# Designing a helical minibinder against ribosomal protein bL9c

The target is the large ribosomal subunit protein bL9c from Batrachospermaceae, or possibly one domain of it: MTKKYIELILNEKIEHLGKDGDKIRVSMGYARNYLLPENKASRITSVTLKQIKASQEKHFLLKQEEQIKALELKAILETIYKFTIKKVFNKTGQIFGSVSEKDICKSILDNTGKNIHKNQVILPIIKNIGNYLFKVNLCEDIIAHLEVQVLPEK

The starting binder has 74 residues: MLKKIAKQLLKILEKIMKHLSKSGKHSVSKKEAKKVIKKVKSSNNVRSQVKLIKKLVKIIRRLIRRRRRRIERQ

Co-folded model of the target and the binder:
């Protein structure tokens, strides 16, 4: 009994087989009993190739849209550059607690109207008044380099 | 630097044009974008440069929307 093979196009990433849209060569049994019934792969037809091209183009365009949004926001943020935060402090210049990523997000929201998640903020430990550099990760390879000025509140 | 951001946006536009079909309409959008980038390079006003970057984004979004609609019609 000779093992038969079929070429398919993956509909999703499967470890050891490939990525979404990859052409794969698998045993007929694996295709018929797992990949095809569970819609994890599709038969190679002119329709499936056209659908794969459309899906690839859609993902490409979405990635580009995300990058231009990030670059636009980077331009806005870096034009402001300095973000001021006021904190209660003691006589030695130490603040009560520290400056948090949440404080940075609030300052950005107040100055730009844009919401940034705190996991996007790369902030050093800040326990004193002064000026500190920080980063905001906007997108893959798109990072805003900014400054926070910590001032006394009273 | 805002000039650097404008160059990055032009690279994205060129990538989109290379990925899409070779329509003459894409060539017009590239010429529009290059004019805007020239204005960014000559401008010393930061506020004016931000407006010009927003214009570049609009040009690129127009291309993306046009292509997205073409995909949906298939």
């Amino acid at each position: 009994m000779t093992k038969k093979y079929i070429e398919l196009i993956l509909n999703e990433k499967i470890e050891h087989l490939g990525k979404d849209g990859d052409k794969i060569r698998v045993s007929m049994g694996y295709a018929r009993n797992y990949l095809l019934p569970e819609n994890k792969a599709s038969r190679i037809t002119s329709v499936t190739l056209k659908q794969i091209k459309a899906s690839q183009e859609k993902h490409f365009l979405l990635k580009q849209e995300e990058q231009i949004k990030a670059l636009e926001l980077k331009a806005i943020l870096e034009t402001i550059y300095k973000f001021t935060i006021k904190k209660v402090f003691n006589k030695t210049g130490q603040i009560f607690g520290s400056v948090s990523e949440k404080d940075i997000c609030k300052s950005i929201l107040d100055n730009t109207g844009k919401n940034i998640h705190k996991n996007q903020v790369i902030l050093p430990i800040i326990k004193n008044i002064g000026n500190y550099l920080f980063k905001v990760n906007l997108c893959e390879d798109i990072i805003a380099h900014l400054e926070v000025q910590v001032l006394p509140e009273k | 630097m805002l000039k650097k951001i404008a160059k990055q946006l032009l690279k994205i536009l060129e990538k989109i044009m290379k990925h899409l079909s070779k329509s003459g309409k894409h060539s017009v959008s590239k010429k529009e974008a290059k004019k805007v980038i020239k204005k960014v390079k000559s401008s010393n006003n930061v506020r004016s440069q931000v407006k010009l970057i927003k214009k570049l984004v609009k040009i690129i979004r127009r291309l993306i929307r046009r292509r997205r609609r073409r995909i949906e019609r298939q």

The site is a helical stretch of the target, roughly Ala54 to Thr79, where the nonpolar Phe60, Leu61, Ile68 and Leu71 lie among charged residues such as Glu57, Glu65 and Glu72. The binder meets it with helices 1 and 3. Every structure and outcome here is computed, and nothing has been measured. Each step is compared with the template, the best design so far.

## Step 1: L9P + L20A

With L9P + L20A, the modelled interface deteriorates. In binder helix 1, Leu9 covers target Ile68 and Leu71, whereas proline reaches only Leu71. Ala20 gives up the leucine's contact with target Glu57. Proline lacks the amide hydrogen a helix needs, so it may disturb the backbone, but either substitution could contribute.

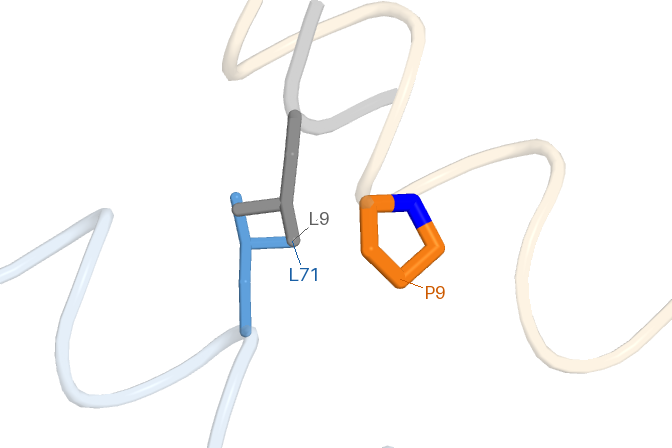
L9P by target Leu71, with the old binder laid onto the new pose, the old side chain gray, the new one orange and the target blue. Here and below, any dashes link polar atoms that lie close in one sampled model; the text follows the consensus of the predictions, so the two can differ.

## Step 2: I12R + K54L

I12R + K54L is predicted to weaken binding. Binder Ile12 rests against target Gln64, Gln67 and Ile68; arginine trades that packing for a hydrogen bond to Gln67, apparently a poor exchange. Binder position 54, in helix 3, only grazes the target as either lysine or leucine.

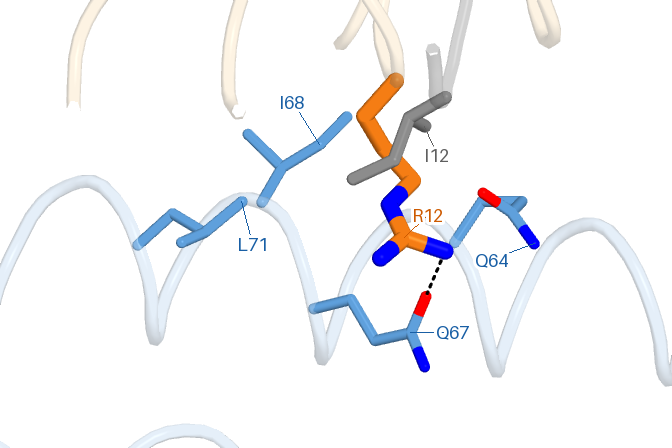
I12R beside target Gln64, Gln67, Ile68 and Leu71.

## Step 3: I64F + R67F

The modelled interface deteriorates under I64F + R67F. Both rings on binder helix 3 find extra surface, Phe64 adding target Gln64 and Ile68, and Phe67 adding Phe60. However, the salt bridge from binder Arg67 to target Glu57 disappears. The added packing may not repay the loss of that charge pair.

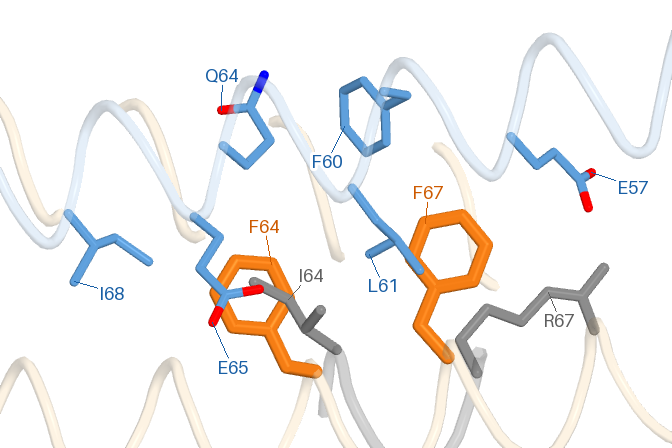
I64F + R67F with target Glu57, Phe60, Leu61, Gln64, Glu65 and Ile68.

## Step 4: V50H + I60R

V50H + I60R is predicted to weaken binding sharply. In the template's helix 3, Val50 touches target Thr79 and Ile60 touches target Ile68. The variant cannot be placed reliably, so its contacts are unknown. Putting a charge against the nonpolar Ile68 is one plausible cost.

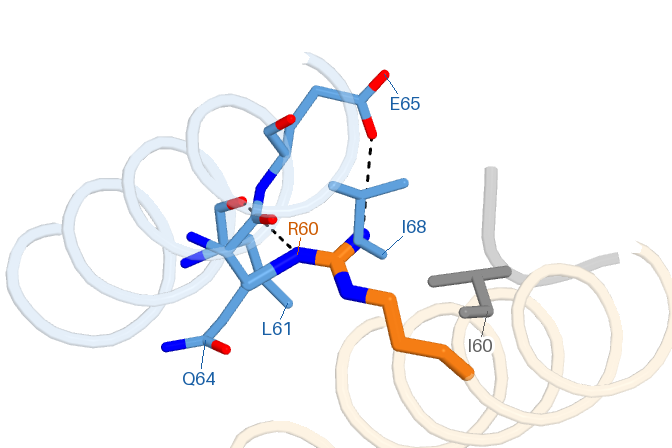
I60R near target Leu61, Gln64, Glu65 and Ile68.

## Step 5: I5L + Q74R

After I5L + Q74R, the modelled interface deteriorates. Leu5, early in binder helix 1, keeps the isoleucine's contacts with target Leu71 and Ala75 but misses Lys74. At the binder's tail, Arg74 brings a positive charge close to target Lys50, which glutamine merely brushed. Reduced packing and repulsion could both play a part.

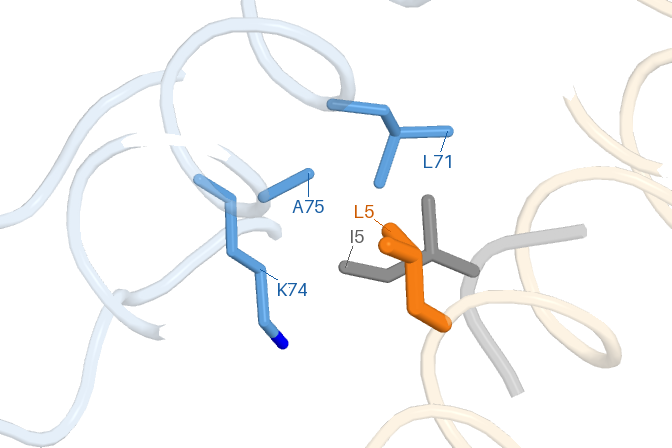
I5L with target Leu71, Lys74 and Ala75.

## Step 6: L9F + I12T

L9F + I12T leaves the modelled interface about as good as before, and the template stays. Binder Phe9 retains target Leu71 and exchanges Ile68 for Glu72, while Thr12 leaves the isoleucine's partners for Leu71. Binder Leu13 now covers target Ile68, and binder Gln8 hydrogen-bonds to target Lys74. Helix 1 seems to redistribute its contacts without a net gain.

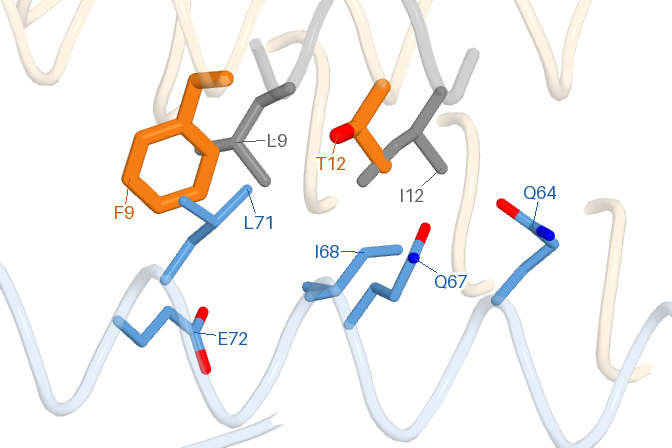
L9F + I12T among target Gln64, Gln67, Ile68, Leu71 and Glu72.

## Step 7: I5T + V57G

I5T + V57G is predicted to weaken binding. Binder Thr5 holds target Leu71 but lets go of Lys74 and Ala75. In binder helix 3, glycine removes the side chain that lay against target Glu72, and its flexibility may also loosen the helix. This step alone cannot separate the two effects.

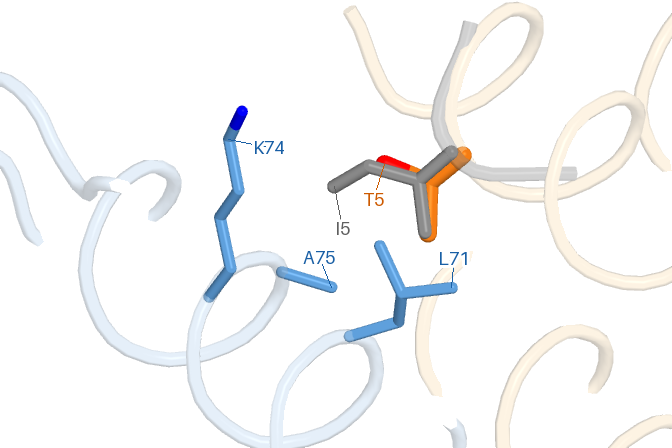
I5T beside target Leu71, Lys74 and Ala75.

## Step 8: V46P + V57F

The modelled interface deteriorates badly with V46P + V57F. Binder Phe57 extends beyond target Glu72 to Ile68 and Leu71, but binder Ile5 loses Leu71 and Leu9 loses Ile68, as if the ring crowded helix 1. Pro46 may also distort helix 3, where neither it nor Val50 now holds target Thr79.

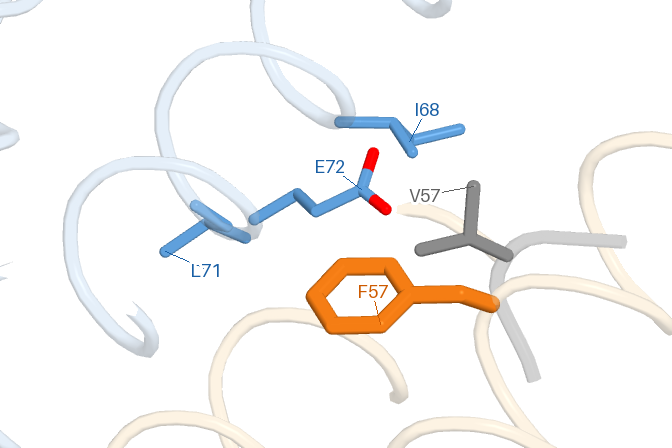
V57F with target Ile68, Leu71 and Glu72.

## Step 9: I16Y + R61Y

For I16Y + R61Y, binding is predicted to weaken greatly. In the template, binder Ile16 lies on target Phe60 and Gln64, and binder Arg61 forms salt bridges with target Glu65 and Glu72. Tyrosine cannot supply those charge pairs, a likely cost, although the pose is too uncertain to show what either ring does.

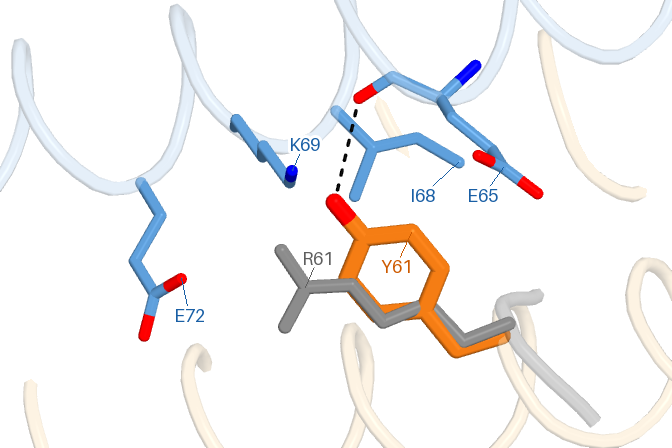
R61Y near target Glu65, Ile68, Lys69 and Glu72.

## Step 10: I12P + I64L

I12P + I64L makes the modelled interface deteriorate markedly. Binder Pro12 touches only target Leu71, and binder Ile5 comes away from target Leu71 and Lys74, consistent with proline disrupting helix 1. Binder Leu64 also slips from target Leu61 to Gln64 while keeping Glu65, so even this conservative substitution may share the cost.

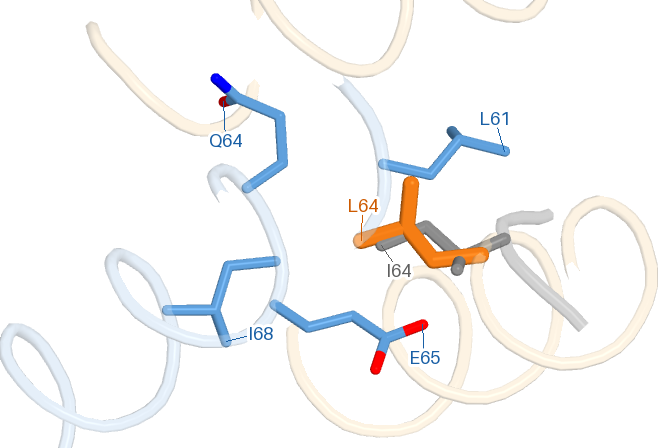
I64L among target Leu61, Gln64, Glu65 and Ile68.

## Step 11: K15W + I64W

A large weakening of binding is predicted for K15W + I64W. The tryptophans replace binder Lys15, which leans on target Phe60, and binder Ile64, which sits against target Leu61 and Glu65. No dependable pose emerges. Excess bulk is a reasonable guess, but there are no contacts to confirm it.

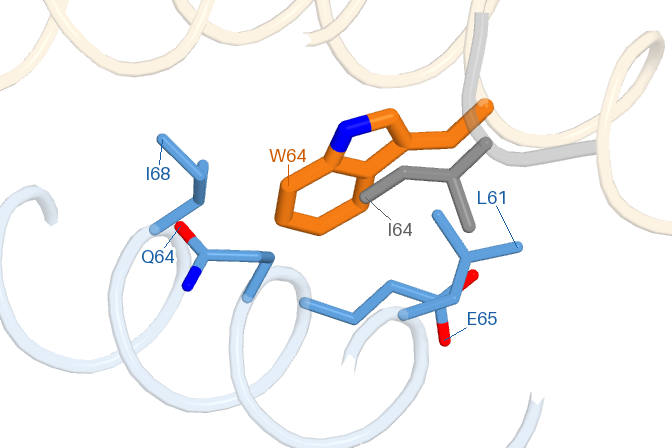
I64W near target Leu61, Gln64, Glu65 and Ile68.

## Step 12: I5Y + I16H

With I5Y + I16H, the modelled interface deteriorates severely. Both substitutions replace an isoleucine of binder helix 1 with a more polar ring, one facing target Leu71, Lys74 and Ala75, the other Phe60 and Gln64. The binder's placement is again unreliable, so a poor fit of either ring remains conjecture.

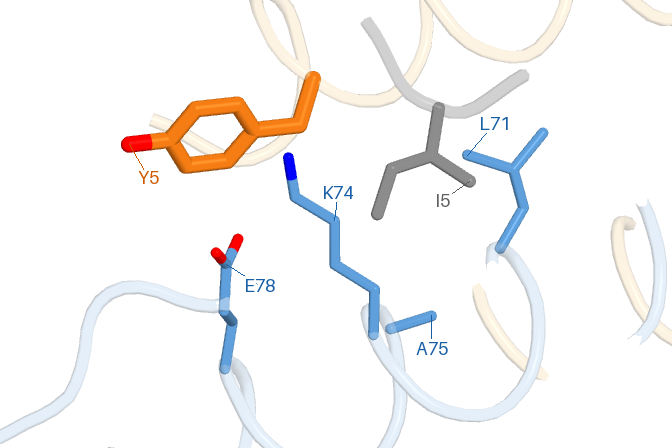
I5Y by target Leu71, Lys74, Ala75 and Glu78, with the variant laid onto the earlier design's pose.

## Step 13: H19Y + R68I

With H19Y + R68I, the modelled interface improves, and this design becomes the template. In binder helix 1, His19 touched only target Phe60; tyrosine lies across Glu57, Phe60 and Leu61 and hydrogen-bonds to Glu57. In helix 3, Arg68 hardly reached target Leu61, whereas isoleucine settles against Lys58, Leu61 and Leu62.

Both substitutions thus cover nonpolar surface around Leu61, which plausibly explains the gain, though neither is tested alone. Binder Arg65 also acquires a salt bridge to target Glu65.

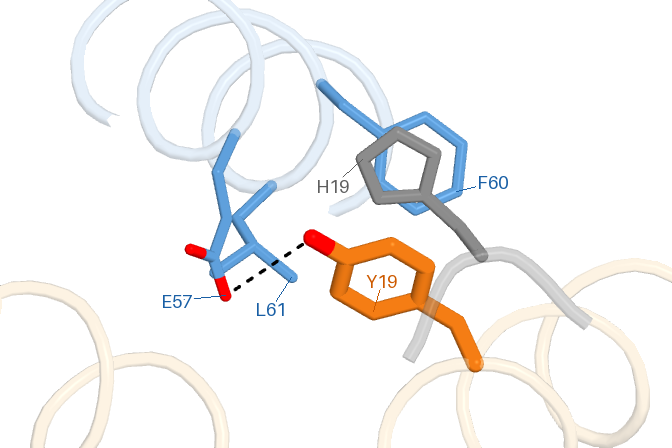
H19Y with target Glu57, Phe60 and Leu61.

## Step 14: I5T + I12L

I5T + I12L is predicted to strengthen binding, and both substitutions join the template. Binder Thr5 preserves the contacts with target Leu71, Lys74 and Ala75 and adds a hydrogen bond to Glu78, which isoleucine cannot make. Binder Leu12 keeps target Gln67 and Ile68 and also reaches Leu71. The gain comes despite binder Arg61 losing its salt bridge to target Glu72.

I5T also appeared in step 7, without that hydrogen bond. The setback there may have come from V57G, or threonine may need its present neighbors.

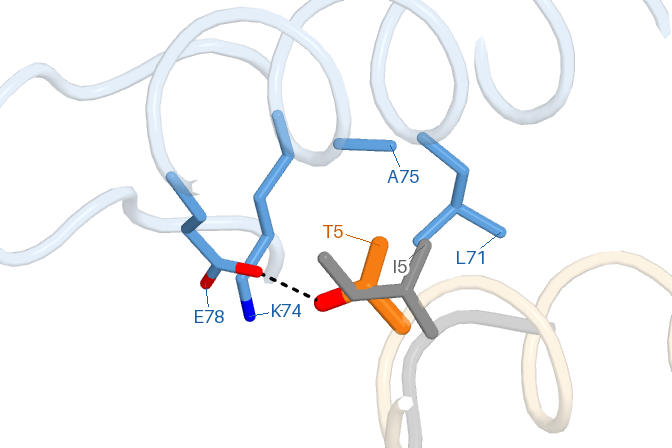
I5T with target Leu71, Lys74, Ala75 and Glu78.

## Step 15: L20A + V36L

The modelled interface deteriorates after L20A + V36L. Binder Leu20 only skims target Leu61, and alanine makes no lasting contact. Position 36, in binder helix 2, has no stable contact with the target before or after. The contacts do not explain this result; the binder's internal packing may be involved.

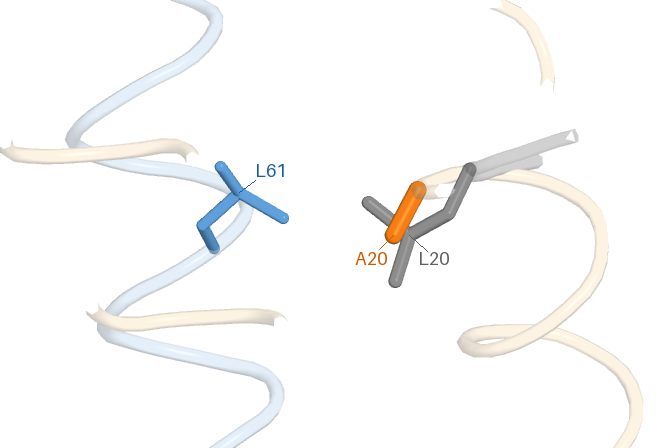
L20A near target Leu61.

## Step 16: L9V + Y19N

L9V + Y19N is predicted to weaken binding. Binder Val9 keeps target Leu71 but falls short of Ile68. Binder Asn19 just brushes target Phe60, giving up the tyrosine's hydrogen bond to Glu57 and its cover over Leu61. Since Phe9 also lost Ile68 in step 6 without a net penalty, the missing tyrosine is the likelier cause.

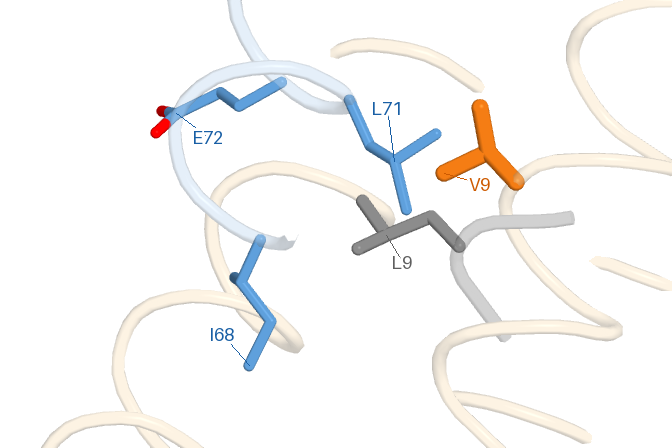
L9V beside target Ile68, Leu71 and Glu72.

## Step 17: Q8D + S23Y

Under Q8D + S23Y, the modelled interface is essentially unchanged, and the template is kept. Both positions lie on the fringe of the contact made by binder helix 1. Asp8 grazes target Leu71 as glutamine did and forms no salt bridge with Lys74. Tyr23 makes no stable contact, while serine scarcely touched target Glu57.

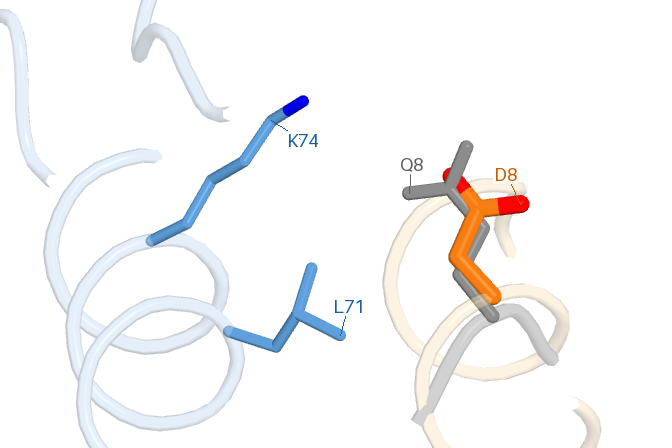
Q8D near target Leu71 and Lys74.

## Step 18: Y19N + L20K

For Y19N + L20K, the modelled interface deteriorates. Binder Asn19 rests on target Phe60 but again loses Glu57 and Leu61, and binder Lys20 approaches Glu57 without forming a salt bridge. Farther along, binder Thr5 loses its hydrogen bond to target Glu78. This second setback with Y19N supports a role for the tyrosine, although neither step isolates it.

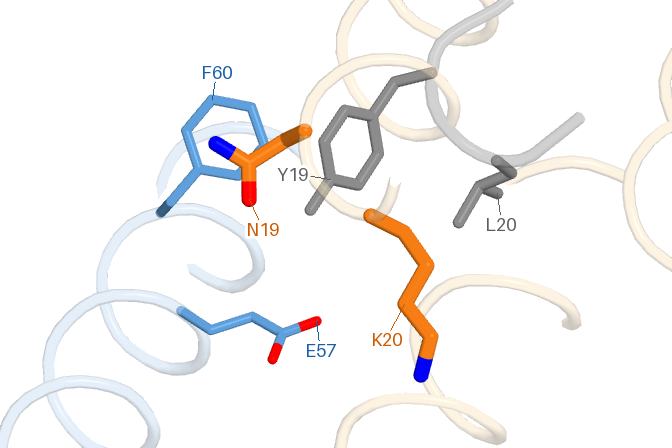
Y19N + L20K by target Glu57 and Phe60, with the old binder laid onto the new pose.

## The final design and what the target wants

The best design comes from step 14 and carries I5T + I12L + H19Y + R68I: MLKKTAKQLLKLLEKIMKYLSKSGKHSVSKKEAKKVIKKVKSSNNVRSQVKLIKKLVKIIRRLIRRRIRRIERQ

Its interface is confidently modelled, and it is predicted to bind more strongly than the starting design.

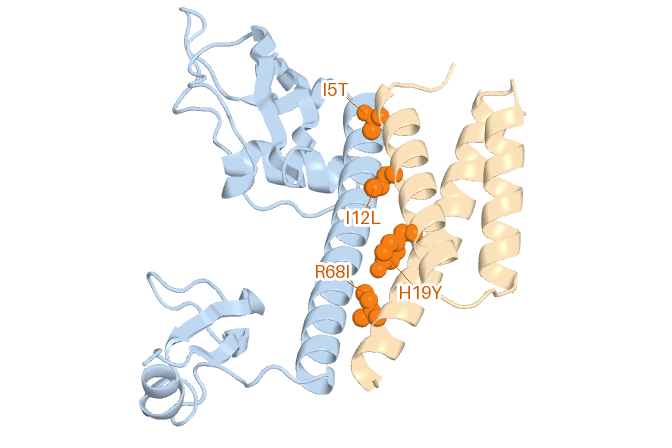
The final complex, with the target pale blue, the binder pale orange and the side chains that differ from the start as orange spheres.

The predictions favor medium-sized aliphatic side chains along the target's nonpolar stripe. Binder Leu9, Leu12, Leu13, Ile16 and Val57 gather around target Ile68, with Leu9 and Leu12 also covering Leu71. Binder Ile64 and Ile68 cover target Leu61, and binder Ile71 extends the packing to target Ala54, Glu57 and Lys58.

Toward the ends of the site, they favor side chains that both pack and hydrogen-bond: binder Tyr19 at target Glu57, and binder Thr5 at target Glu78. Complementary charges line the border, with binder Arg61 and Arg65 paired to target Glu65, binder Arg67 to target Glu57, and binder Glu72 to target Lys58.

Because the substitutions came in pairs, the cautions for individual binder positions are tentative. The predictions argue against proline or glycine in the contacting helices, arginine at 12 or 60, and rings at 5, 16, 57 or 64. They also disfavor replacing Arg61 or Arg67 with aromatics, or shortening Tyr19 or Leu20.